Substitutions in a minibinder against a clostridial phosphoesterase

The target is a phosphoesterase from Clostridia.

Target sequence: MRIAILSDTHGSLTAFRRALQVAGSCDFIVHAGDILYHGPRNPLPEGYNPKELASAINALNVPFIAAAGNCDAPIDQAMLSVPVQAPYALLYLENYQILINHGHDTTQEELITLSRKWNIQLLITGHTHVKRLEKNKDLTLLNPGSCALPKDGISSIAIFEDSNISLVNIENGQTIKSLSV

Starting binder sequence: SERRRRVEELLEGGIEAAEEAAEVLRELGDDPSKAAVIIPLPPDEDGNPAYARLVQRPDGIEVTITVRPRRR

All structures and binding effects described here are computed predictions, and none has been measured in an experiment.

1. The first candidate carries R68V, in a loop near the binder's C terminus, where the arginine hydrogen bonds to the backbone of target L60. The substitution is predicted to strengthen binding, and this candidate becomes the parent sequence. Valine gives up the hydrogen bond and rests against target N61, V62 and P63, while binder L28 gains a contact with target Y88. A compact nonpolar group probably suits this target loop better than a long, flexible side chain that must be held still to make its bond.

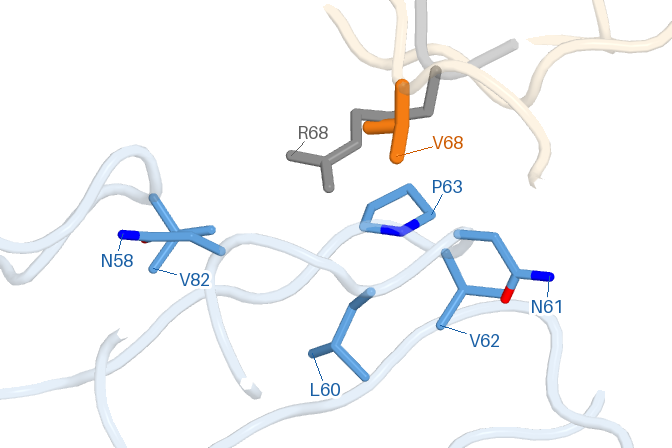
Binder substitution R68V, with the old side chain in gray, the new one in orange and target residues, including L60, N61, V62 and P63, in blue. Only one of the repeated predictions is pictured each time, with dashes for its possible hydrogen bonds; the text goes by what most predictions agree on, which may be fewer bonds.

2. A35T changes a residue in the binder's first strand that has no consistent contact with the target. Predicted binding is essentially unchanged, and the parent sequence keeps alanine. The threonine lies against target Y88 and hydrogen bonds to the backbone of target A86 and Y88, and the backbone of binder A36 gains a bond to target Q85. However, binder Y51 loses its contact with target F28, and binder R53 its bond to target Q85. The gains and losses may simply cancel.

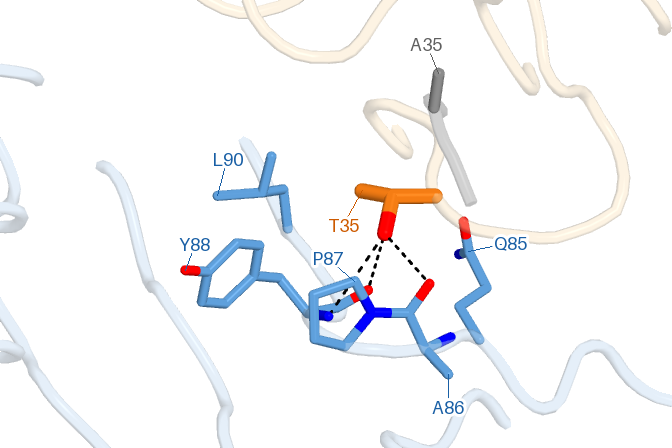
Binder substitution A35T beside target Q85, A86, P87 and Y88.

3. E20R reverses a charge on the binder's helix, where the glutamate hydrogen bonds to target N119. The candidate comes out about level in the prediction and is not carried forward. Arginine instead touches and hydrogen bonds to target Q97, and a backbone bond appears between binder S33 and target A86. Trading one polar partner for another seems to offer little here, perhaps because water competes well for both.

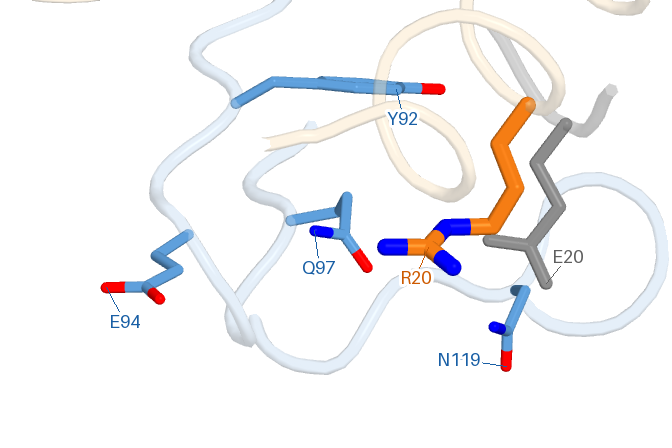
Binder substitution E20R with target Y92, E94, Q97 and N119.

4. V68F places an aromatic ring at the binder loop position where valine meets target N61, V62 and P63. The modelled interface deteriorates, so valine stays. Phenylalanine touches the same residues, and the backbone of binder A36 gains a bond to target Q85, so the contacts alone do not explain the result. One possibility is that this target loop accommodates a small nonpolar group but has no hollow deep enough to bury a ring.

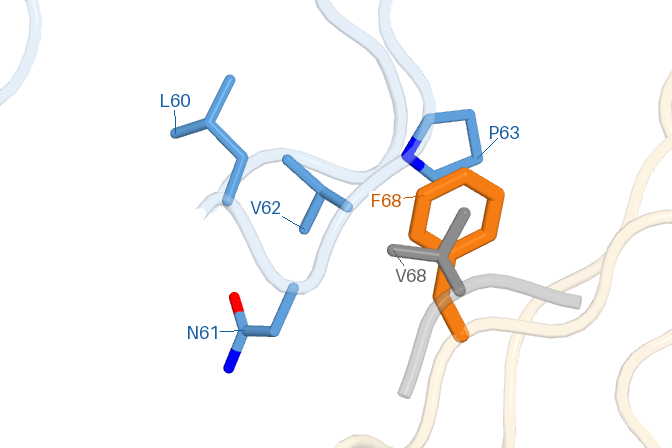
Binder substitution V68F next to target L60, N61, V62 and P63.

5. I38Q alters the binder's first strand, where the isoleucine side chain sits against target I65 and L91 and its backbone pairs with target L90 and Y92. This substitution is predicted to weaken binding and is set aside. Glutamine preserves the pairing and the contact with target I65 and adds a hydrogen bond to target Q85, but it no longer touches target L91. The new bond probably cannot repay the looser fit and the cost of bringing a flexible amide into nonpolar surroundings.

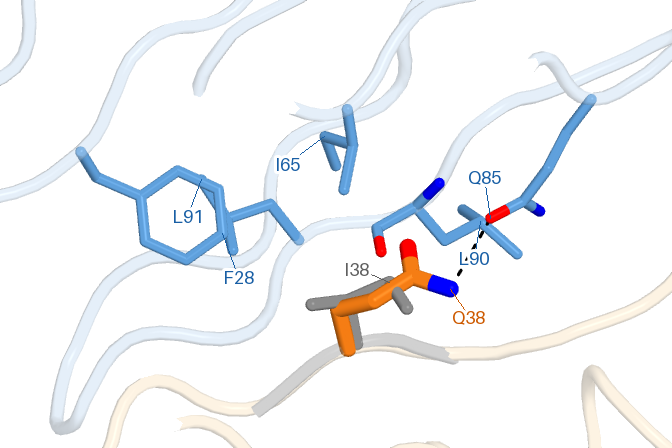
Binder substitution I38Q among target F28, I65, Q85, L90 and L91.

6. With I38R, a long, positively charged side chain replaces the same isoleucine beside target I65 and L91. The candidate comes out far behind in the prediction, and the parent sequence is retained. No reliable bound arrangement emerges, so there are no new contacts to interpret. A likely cause is that arginine is too large for the site and costly to strip of water, which could disrupt the strand pairing around it.

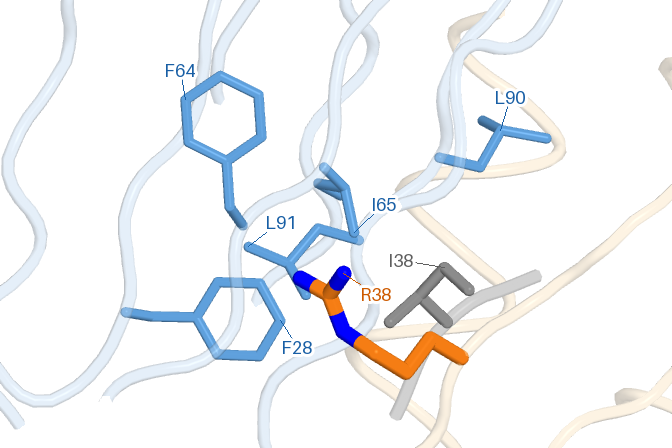
Binder substitution I38R, overlaid on the parent's pose, with target F28, I65, L90 and L91.

7. I38L exchanges that isoleucine for its isomer, keeping the size and nonpolar character of the group that touches target I65 and L91. Binding is predicted to weaken, and isoleucine remains. Leucine maintains the backbone bonds to target L90 and Y92 and still reaches target I65, but like glutamine it loses target L91. Hydrophobicity alone therefore seems insufficient. Isoleucine branches at the beta carbon, next to the backbone, a shape that favors strands and may direct a methyl group toward target L91.

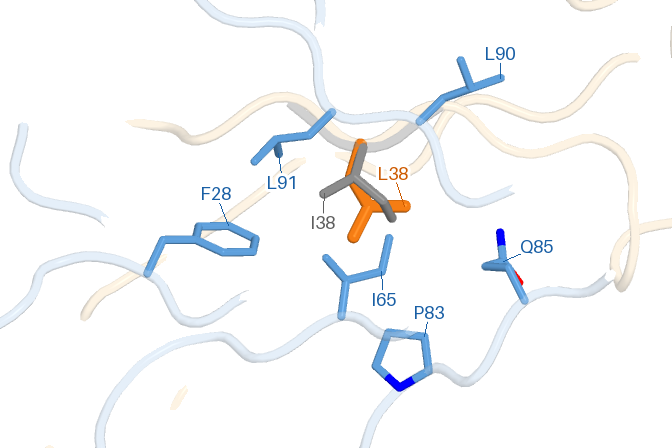
Binder substitution I38L with target F28, I65, L90 and L91.

8. E27D shortens an acidic side chain on the binder's helix that forms a salt bridge with target K117 and a hydrogen bond with target W118. The modelled interface improves, and D27 joins V68 in the parent sequence. Aspartate keeps both interactions and also nestles against target K117, while the backbone of binder K34 gains a bond to target Q85. The shorter side chain may provide the same chemistry with a closer fit and less flexibility to surrender.

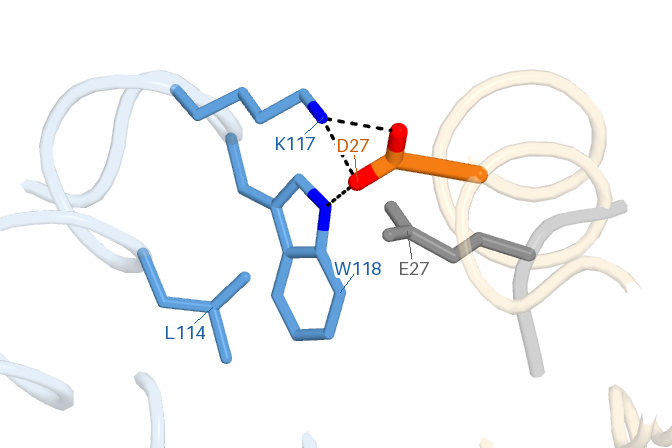
Binder substitution E27D facing target L114, K117 and W118.

9. In the binder's second strand, Y51M replaces a tyrosine that lies against target F28 and P63. This candidate falls behind in the prediction, so tyrosine is kept. Methionine retains the contact with target P63 but loses target F28. A broad, rigid ring can probably span the phenylalanine and proline in a way that a narrow, flexible chain cannot.

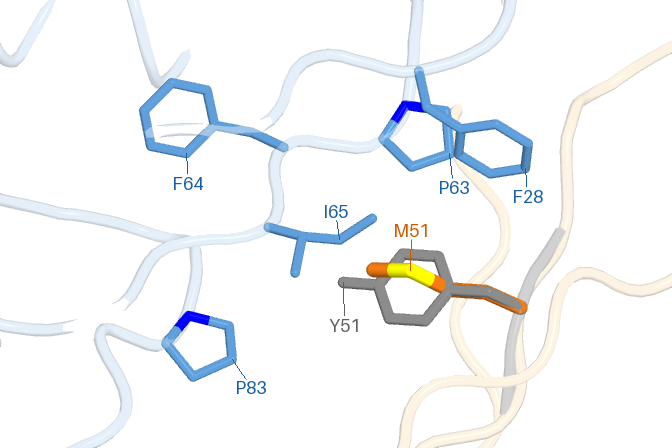
Binder substitution Y51M near target F28, P63, I65 and P83.

10. P69F changes a proline in the binder's C-terminal loop that only grazes target N61. The modelled interface deteriorates sharply, and the substitution is dropped. Phenylalanine finds no lasting partner. Farther away, binder V24 loses its contact with target L90, binder D27 its close fit against target K117, and binder S33 its backbone bond to target Q85. Proline may matter because it restrains the loop next to binder V68, although the local contacts do not account for such distant losses.

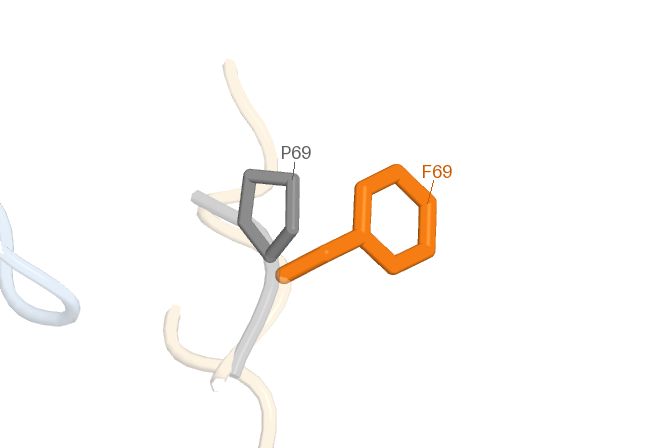
Binder substitution P69F, with no target residue near enough to be drawn.

11. L28A trims a leucine on the binder's helix that touches target Y88 and W118. The substitution is predicted to strengthen binding greatly, and A28 enters the parent sequence alongside D27 and V68. Alanine itself makes no steady contact, but interactions shift along the helix. Binder R6 forms a salt bridge with target E94, binder L10 rests against that same glutamate, and the backbone of binder A21 hydrogen bonds to target W118. In exchange, binder V24 leaves target L90, and binder D27 loses both its salt bridge and its packing with target K117. Removing bulk plausibly lets the helix settle so that its N-terminal part reaches the target.

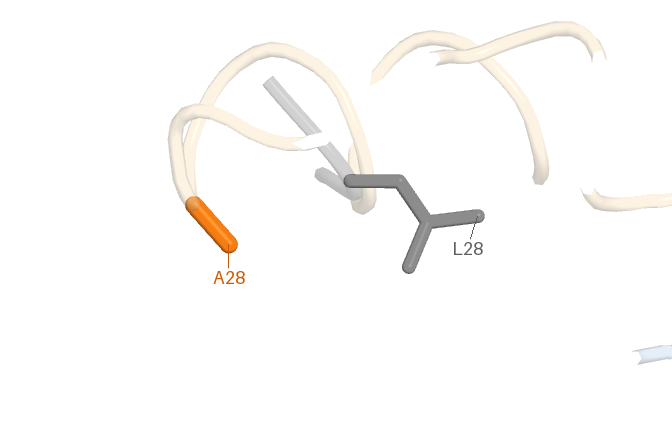
Binder substitution L28A, with the earlier binder overlaid on the new pose and no target residue near enough to be drawn.

12. I38T puts a smaller, hydroxyl-bearing residue at the binder strand position that touches target I65 and L91. The prediction shows no appreciable change, and the parent sequence keeps isoleucine. Threonine holds both contacts and the backbone pairing, and it also touches target F28, which binder Y51 relinquishes. Binder S33, R53 and R71 pick up contacts with target Q85, P83 and A59, respectively. Threonine shares isoleucine's beta branch, which supports the idea that shape matters more here than strict hydrophobicity, though the other substitutions at this position belong to an earlier parent sequence.

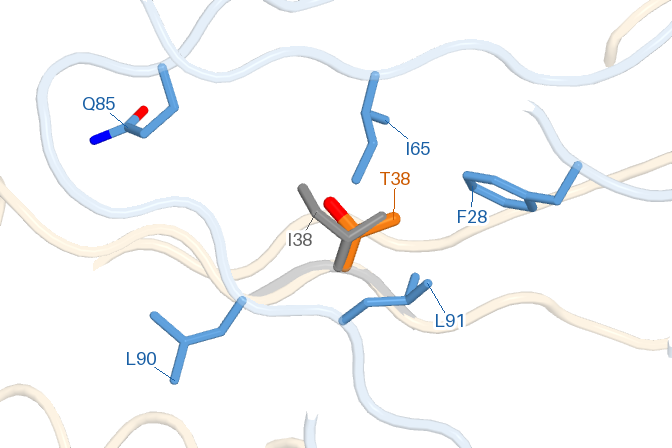
Binder substitution I38T among target F28, I65, L90 and L91.

13. V24Y introduces a large aromatic residue on the binder's helix, where valine contacts target K117 and W118. The modelled interface is about as good as before, and valine stays. Tyrosine keeps both partners and extends to target L114, and the backbone of binder S33 bonds to target Q85, but the bond from binder A21 to target W118 disappears. There appears to be room for a ring, with the added surface perhaps offset by the lost bond.

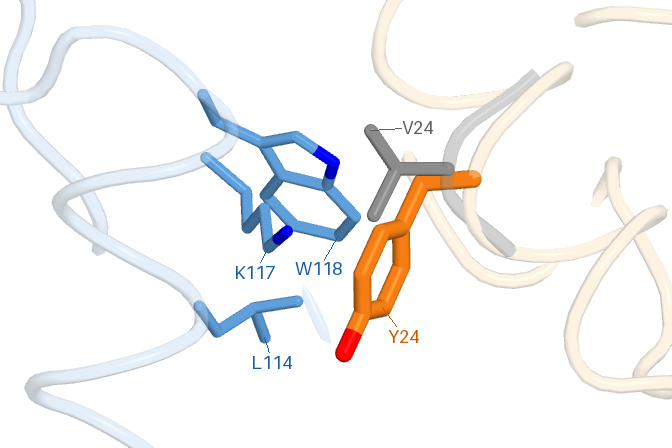
Binder substitution V24Y beside target L114, K117 and W118.

14. R71H alters the binder's C-terminal tail, where the arginine makes only glancing contact with target N61. It is predicted to weaken binding and is not adopted. Histidine has no stable partner. Binder A21, V24 and D27 gain contacts with target Y92, L90 and K117, respectively, while binder R6 and L10 part from target E94 and binder A17 from target Y92. Losing the hold of the helix's N-terminal part may be the cost, but the contacts do not reveal how a tail substitution would cause it.

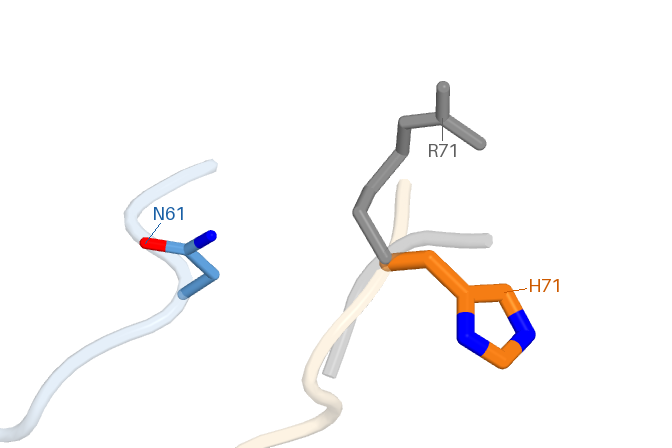
Binder substitution R71H near target N61.

15. V24I adds a carbon to the binder valine that sits against target K117 and W118. The candidate comes out far behind in the prediction, leaving the parent sequence as it is. Isoleucine contacts target L90, Y92 and W118. Binder D27 regains its salt bridge with target K117 and its hydrogen bond with target W118, which binder A28 now touches too. Meanwhile, the interactions that arrive with L28A vanish: binder R6 and L10 with target E94, and the bond from binder A21 to target W118. Since tyrosine is tolerated, size alone is an unlikely cause. Isoleucine may instead direct its bulk toward the target strand and lever the helix out of its favored position.

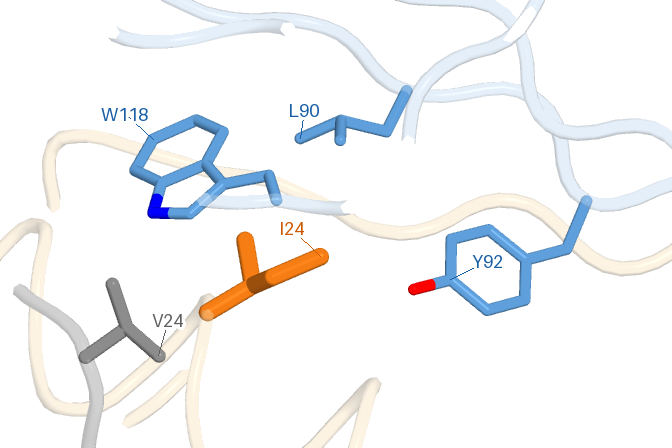
Binder substitution V24I, with the earlier binder overlaid on the new pose, beside target L90, Y92 and W118.

The best design overall combines E27D, L28A and R68V. It comes out far ahead of the starting binder in the prediction, and its interface is modelled with confidence.

Final binder sequence: SERRRRVEELLEGGIEAAEEAAEVLRDAGDDPSKAAVIIPLPPDEDGNPAYARLVQRPDGIEVTITVVPRRR

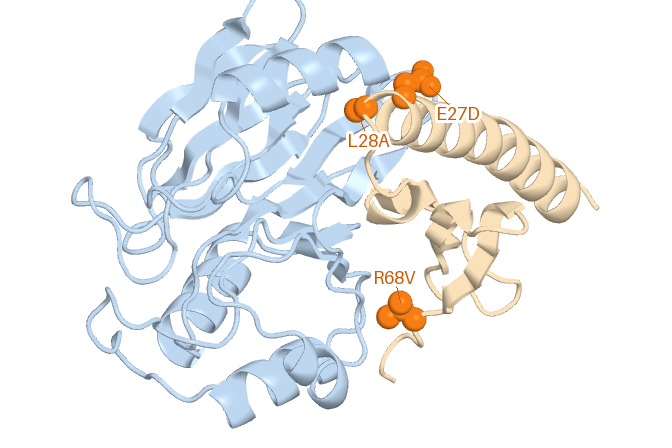
The whole final complex, with the target in pale blue, the binder in pale orange and the side chains changed by E27D, L28A and R68V as orange spheres.

The predictions favor a binder that pairs with the target's strand, using the backbone of binder K34, A36 and I38 to bond with target Y88, L90 and Y92. Binder position 38 does best with a beta-branched side chain that reaches both target I65 and L91: isoleucine or threonine serves, whereas leucine, glutamine and especially arginine fall behind. Nearby, binder P40 covers target M1, F28, L91 and L93, and binder R53 bonds to target Q85, though neither is varied here. Tyrosine is preferred to methionine at binder position 51, over target F28 and P63. At binder position 68, compact valine suits the target loop from N61 to P63 better than arginine or phenylalanine.

On the binder's helix, the predictions favor small alanine at position 28 and valine or tyrosine at position 24. In the best arrangement, binder A21, V24 and L25 gather around target W118 while binder R6 and L10 reach target E94. Aspartate is favored at binder position 27 before L28A, but its value afterward is uncertain because its salt bridge is gone. Other binder substitutions to avoid are V24I and R71H, which both coincide with loss of the target E94 contacts, and P69F, which is predicted to weaken binding greatly even though the proline hardly meets the target.